# Designing a minibinder for PhoP

The target is the two-component system alkaline phosphatase synthesis response regulator PhoP from Mucilaginibacter, possibly just one domain of it.

Target sequence: MKTALIIEDDKDTLDILGYIVNDIGLKNVNSRTILTTHEIYELSPHIILLDHFLNMKLGDNLCLKIKSDPAIKHIPVIMLSTHLNIEVIAKKSLADTYLAKPFDIGDLTGLINTFII

Starting binder: QKVYVAKNVKVEVDGDKAKAKVTVKVDDDEEVELDVEFPVNKAGFVEVKGKDKDGKERTFRIQPWRYKDGYILFFVLEPN

Computed backbone of the complex, before any changes:
């Protein structure tokens, strides 16, 4: 069973995202706080859902750290945010893709499936 | 905290608001019918009031999430 790491500080959103990834057959690992690259390496998730809300700079900073680490840069990262500039932020952070909130659940699950097959 | 899901919810859209009548399972033997109203295309939760079988007012937190041409409503309930 493949694992999705979900990083989101809002507990309601985090639990809902966990439900969504479980519904498509992934095991969720939920975190309300930023993880270090070492912690991500130890978890070795197959995909990361990273909510940009984590004080905006912290979310994009983490994504860039992941993509700069040879041990974990292969892990797909989808950034999620209500921020107007999420497309620019995701590109600067080297995220694999992004979804602007509010998004369609089918769009999220479709993206996840393109990365974990 | 528990997440309950209302699927196939018939939603009436009026401008920037949506309305729906949903049934929420609050216990093995209890369901509560709620009239919900939420802003379209906005992230976040909405609080909705209803009454349980004992007539006690309860507040529910819901998050409407878009799914295809409709919505799935996620109800977030705290443990007892």
């Amino acid at each position: 069973m493949k694992t999705a790491l979900i990083i989101e500080d809002d507990k309601d959103t985090l639990d809902i995202l966990g439900y969504i990834v479980n519904d498509i057959g992934l095991k969720n690992v939920n975190s309300r706080t930023i993880l270090t690259t070492h912690e991500i390496y130890e978890l070795s998730p197959h995909i990361i859902l990273l909510d940009h809300f984590l004080n905006m700079k912290l979310g994009d900073n983490l994504c860039l750290k992941i993509k700069s680490d040879p041990a974990i840069k292969h892990i797909p990262v989808i950034m999620l945010s209500t921020h107007l500039n999420i497309e620019v932020i995701a590109k600067k952070s080297l995220a694999d893709t992004y979804l602007a909130k509010p998004f369609d659940i089918g769009d999220l699950t479709g993206l996840i499936n393109t990365f974990i097959i | 905290q528990k997440v309950y899901v209302a699927k196939n919810v018939k939603v009436e859209v009026d401008g920037d608001k949506a309305k729906a009548k949903v049934t929420v399972k609050v216990d093995d033997d209890e369901e509560v019918e709620l009239d919900v109203e939420f802003p379209v295309n906005k992230a976040g939760f909405v609080e909705v009031k209803g009454k349980d079988k004992d007539g006690k007012e309860r507040t529910f937190r819901i998050q409407p999430w878009r799914y295809k041409d409709g919505y799935i409503l996620f109800f977030v309930l705290e443990p007892n």

All structures and binding effects here are computed, not measured.

## The binder's N-terminus and loop 43

Binder Q1 touches the target's K11 and hydrogen-bonds to D12 and D15, binder V5 rests on target Y19, and binder A43 has no steady partner. Do Q1S, V5P and A43W together affect binding?

They seem to: predicted binding improves, and this design becomes the running best. S1 bonds only to D15, P5 stays on Y19, and W43 reaches the target's T13, T82, K101 and P102. The large ring probably helps by covering unused surface, though no substitution is tested alone.

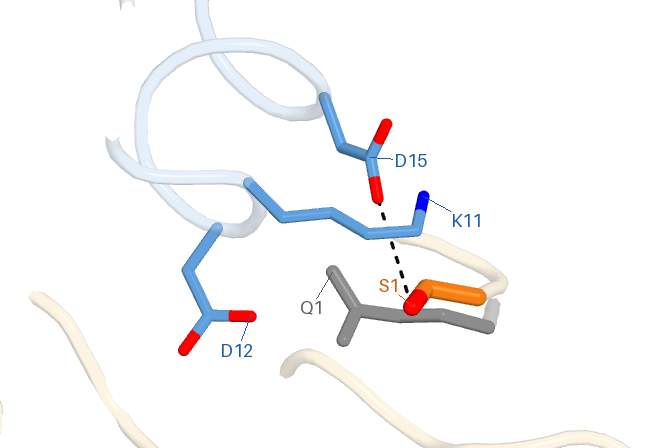
Q1S beside target K11, D12 and D15, with the old side chain gray, the new one orange and target residues blue. Here and below, any dashes link polar atoms that lie close in one sampled model; the text counts only contacts that most of the models share.

## The strands facing the target's helix

Binder Q63 hydrogen-bonds to target T13 and touches I16, while binder F74 lies against the target's I16, Y19, I20 and I105. Is Q63E with F74H a gain, a loss or neutral?

A large predicted loss. The model cannot place this binder reliably. Added charge and polarity probably suit such a greasy patch poorly.

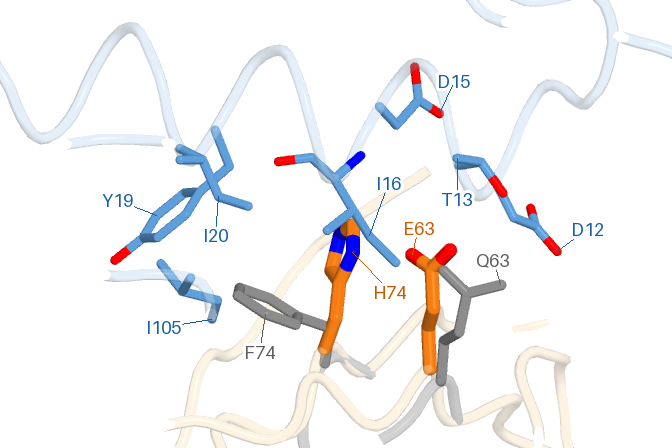
F74H and Q63E laid onto the earlier design's pose, near target I16, Y19, I20 and I105.

Binder R61 forms a salt bridge with target D12, and binder I72 touches target I105. Do R61L and I72Y make a weaker or stronger partner?

Weaker, the prediction says. Y72 still meets I105, and binder K7 picks up the target's Y19 and D23, but L61 has no lasting contact. Losing the charge pair is the likely cost.

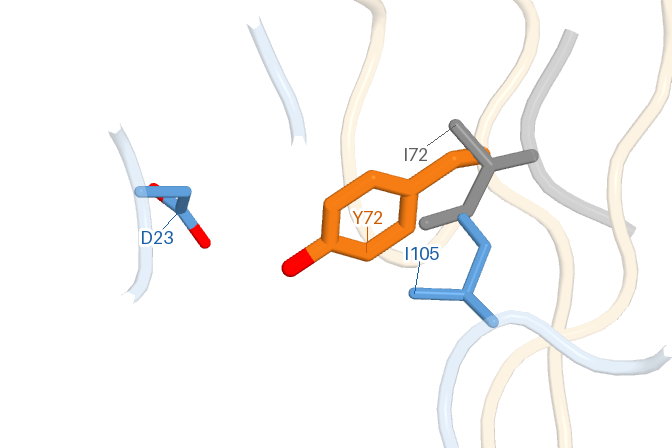
I72Y with target D23 and I105.

In the running best, K42 grazes target P102, R61 pairs with target D12, and R66 shares a backbone hydrogen bond with target I105. Does combining K42N, R61A and R66Q matter?

It seems to: predicted binding weakens sharply, and no dependable arrangement emerges. Removing three positive charges may hurt against this acidic target, but their separate effects are unknown.

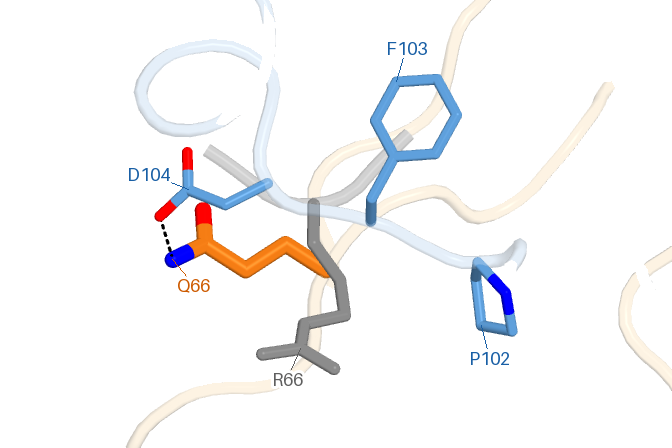
R66Q with target P102, F103 and D104.

Binder S1 hydrogen-bonds to target D15, near the bridge from binder R61 to target D12. Would you call S1N with R61Y a gain, a loss or neutral?

A loss, as modelled. N1 bonds to D12 instead, Y61 finds no steady partner, and binder W43 leaves target T13. Binder K7 pairs with target D23, which apparently does not make up for the missing arginine.

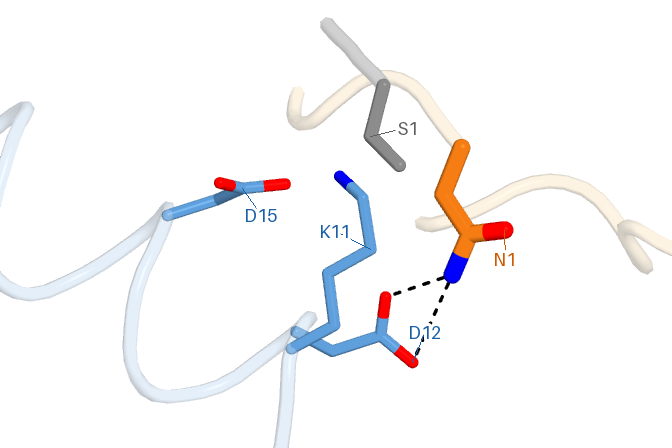
S1N with target K11, D12 and D15.

Binder Q63 contacts the target's T13 and I16, and binder V76 touches its D12 and I16. Is the design with Q63L and V76K weaker or stronger?

Much stronger, by prediction, and it becomes the running best. L63 gives up the T13 hydrogen bond but stays on I16. K76 forms salt bridges with the target's D12 and D15, despite the like charge of target K11 nearby. Binder W65 also gains a hydrogen bond to the backbone of target F103. Plausibly each new side chain matches its surroundings, hydrocarbon against hydrocarbon and amine against acids, though their shares cannot be separated.

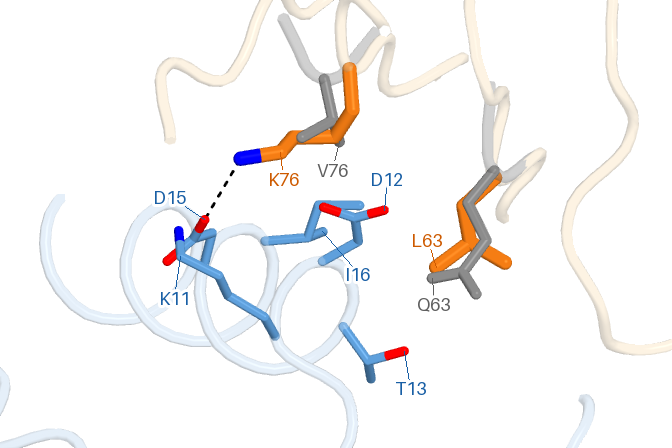
V76K and Q63L with target K11, D12, T13, D15 and I16.

## Around the target's K101 to G106

Binder K7 pairs with target D23, binder R66 bonds to the backbone of target I105, and binder Y67 covers I105 and G106. Do K7L, R66Y and Y67R change binding?

They appear to: predicted binding falls steeply, with no trustworthy model of the complex. A lost salt bridge could be responsible, as could a charge where a ring lay flat against the target.

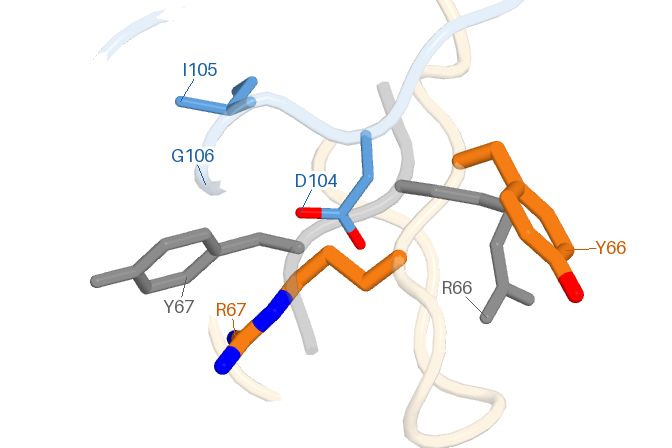
R66Y and Y67R with target D104, I105 and G106.

Binder W43 lies on the target's T82, K101 and P102, binder L63 on its I16, and binder F74 on its I16, Y19, I20 and I105. Where do W43S, L63F and F74L fall: gain, loss or neutral?

A heavy computed loss, and the binder's position becomes uncertain. Two broad rings shrink while position 63 grows, so keeping 63 and 74 hydrophobic may not suffice if the shapes no longer fit.

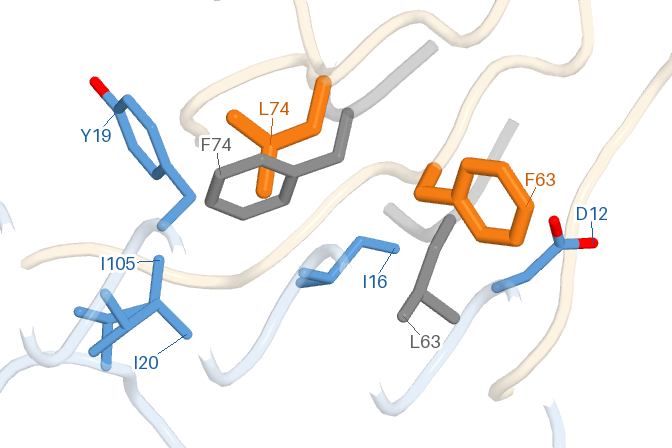
F74L and L63F with target D12, I16, Y19, I20 and I105.

Binder S1 now only brushes the target's K11 and D15, while binder W43 and Y67 cover target P102 and I105, respectively, and their neighbors. Do S1Q, W43A and Y67D give a weaker or stronger partner?

Far weaker, the model suggests, with no clear binding mode. Alanine cannot span the tryptophan's patch, and D67 may be repelled by target D104.

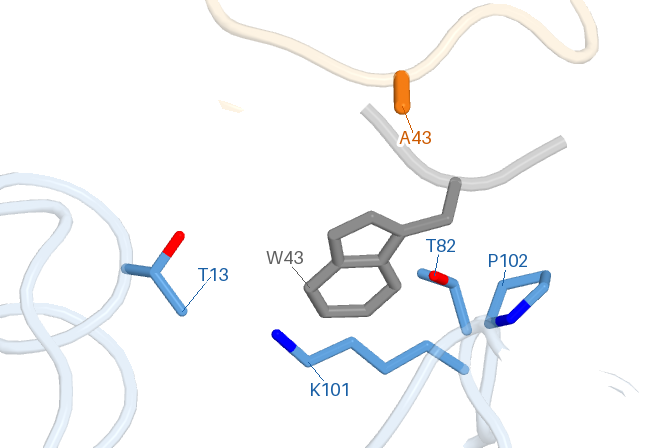
W43A with target T13, T82, K101 and P102.

Binder K42 makes only glancing contact with target P102. Binder W65 nestles among the target's I16, L17, I20, F103 and I105 and bonds to the F103 backbone. Do K42I and W65I have an effect?

They seem to: predicted binding is much poorer. I42 still just grazes P102, while I65 retains only I16 and I105. Binder V3 also loses target Y19, and binder F45 loses target D12 and I16. The short, branched isoleucine probably underfills the pocket.

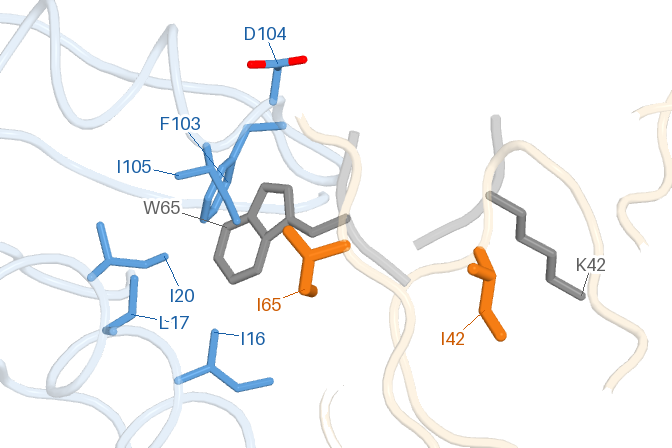
W65I and K42I with target I16, L17, I20, F103, D104 and I105.

In the running best, W43 sits on the target's T82, K101 and P102, and W65 fills the pocket beside target F103. Is W43S with W65L a gain, a loss or neutral?

A large loss in the prediction, which settles on no convincing complex. Both indole rings are gone, presumably leaving too little surface buried.

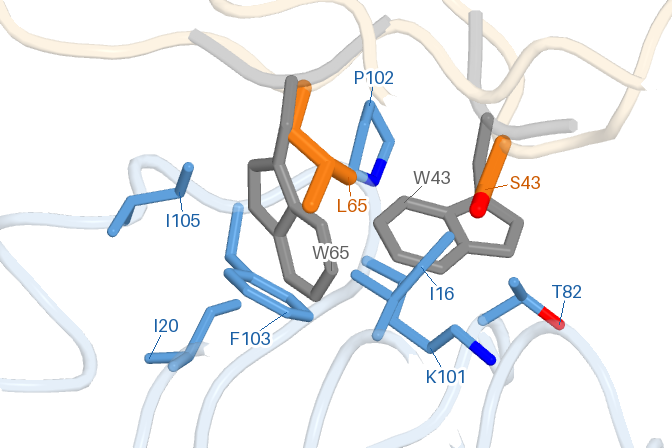
W65L and W43S with target I16, I20, T82, K101, P102, F103 and I105.

## Charged positions at the rim

Binder K68 hydrogen-bonds through its backbone to target D104, and binder K76 bridges to the target's D12 and D15. Do K68L and K76F make the binder weaker or stronger?

Much weaker, as computed. L68 preserves the backbone bond. F76 touches the target's D12 and I16 but cannot form salt bridges, and binder F74 slips off target I20. The acidic patch seems to prefer charge to bulk.

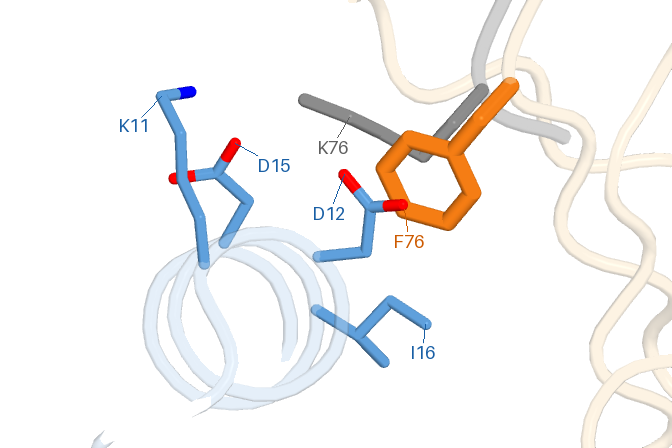
K76F with target K11, D12, D15 and I16.

Binder R61 pairs with target D12, and the backbone of binder K68 holds target D104. Do R61H and K68H alter binding?

Apparently so: predicted binding drops greatly. H68 keeps the backbone bond, but H61 has no stable contact. Histidine, shorter and mostly uncharged, seems a poor stand-in for arginine, and the charge lost at 68 may also count.

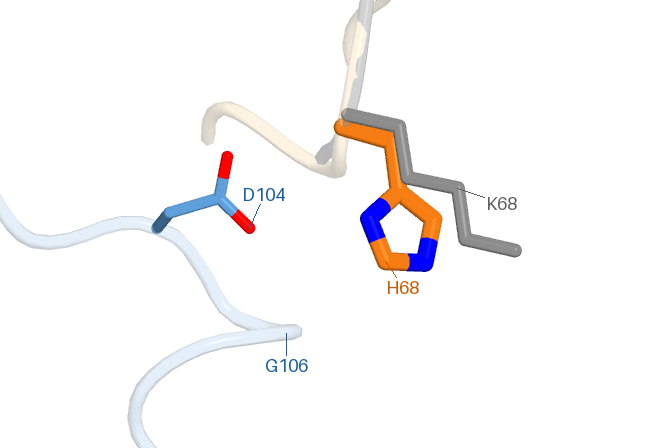
K68H with target D104 and G106.

Binder W43 covers the target's T82, K101 and P102, and binder R66 pairs backbone to backbone with target I105. Would W43S with R66D be a gain, a loss or neutral?

A major predicted loss, leaving the binder without a reliable placement. Aspartate could make the same backbone bond, so the missing ring or an acid near target D104 is a likelier cause.

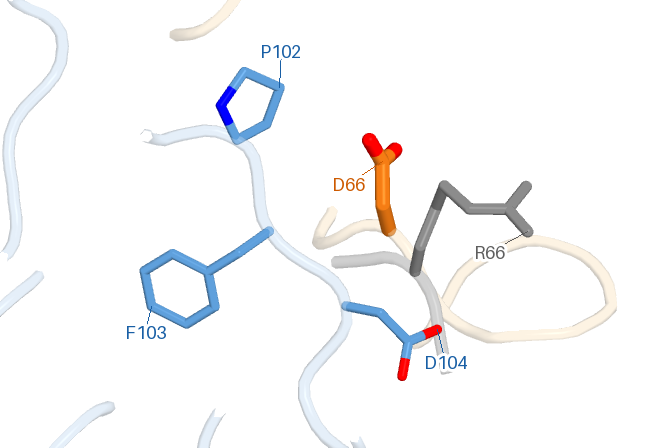
R66D with target P102, F103 and D104.

## The pocket beside the target's I105

Binder W65 occupies the pocket lined by the target's I16, L17, I20, F103 and I105, and binder Y67 lies over I105 and G106. Is the design with W65Q and Y67L a weaker or stronger partner?

Far weaker by prediction, with no well-defined complex. Glutamine can donate a hydrogen bond, as tryptophan does, but probably cannot replace its nonpolar surface. Losing the ring at 67 may add to the cost.

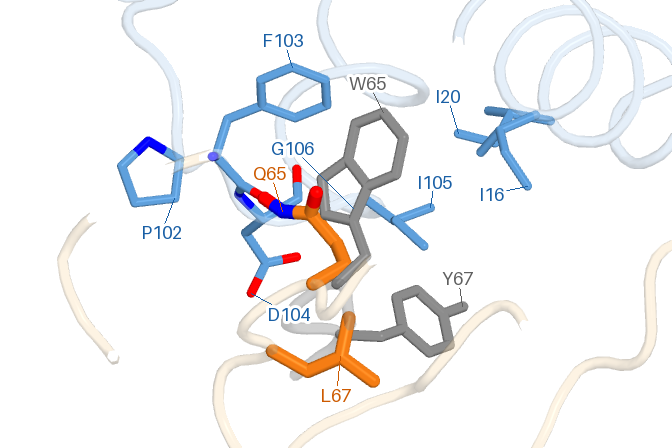
W65Q and Y67L with target I16, I20, F103, I105, G106 and neighboring residues.

Binder N8 has no steady target contact, while binder W65 sits in that same pocket, bonded to the backbone of target F103. Do N8D and W65F affect binding?

They seem to: predicted binding improves, making this the running best. D8 also stays clear of the target. F65 gives up the hydrogen bond and target L17 but keeps I16, I20, F103 and I105, and binder W43 now reaches F103. A flat aromatic ring may be what the pocket needs, since the designs with isoleucine, leucine or glutamine here all fare poorly. Still, the contacts do not fully explain the gain, and N8D may contribute.

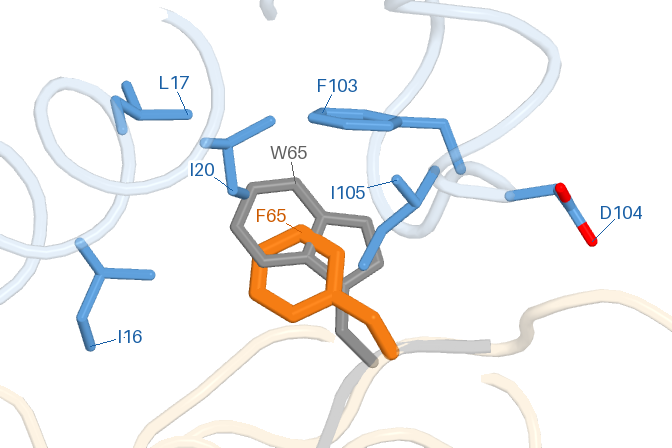
W65F with target I16, L17, I20, F103, D104 and I105.

## What the target wants

The best design overall carries Q1S, V5P, N8D, A43W, Q63L, W65F and V76K. It is predicted to bind far better than the start, through a confidently modelled interface.

Final binder: SKVYPAKDVKVEVDGDKAKAKVTVKVDDDEEVELDVEFPVNKWGFVEVKGKDKDGKERTFRILPFRYKDGYILFFKLEPN

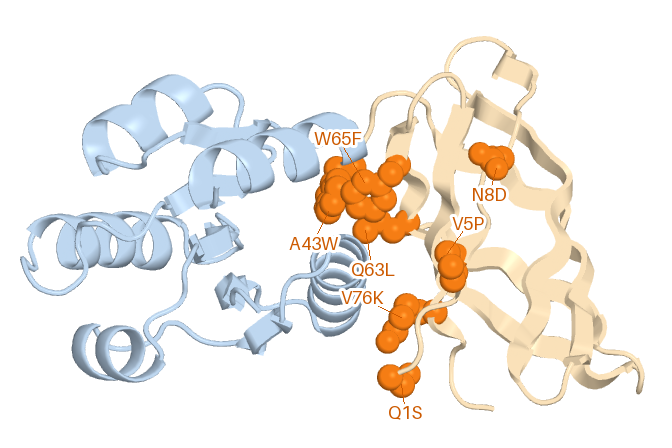
The whole final complex, with the target pale blue, the binder pale orange and side chains that differ from the start as orange spheres.

Substitutions always come in groups here, so each preference is an inference. The predictions favor a hydrophobic center on the target's I16, Y19, I20, F103 and I105, covered by aromatic binder residues F65 and F74 with help from L63, I72, V3, P5 and F45. They favor broad rings at the edges too, with binder W43 over the target's T82 and K101 to F103, and binder Y67 over its I105 and G106.

The target's D12 and D15 appear to want long, positive side chains, supplied by binder R61 and K76. Binder R66 adds a backbone bond to target I105 and lies against D104. The predictions disfavor removing those charges, replacing the rings with nonaromatic side chains, putting polar groups in the center, or placing acids near the target's D12 or D104.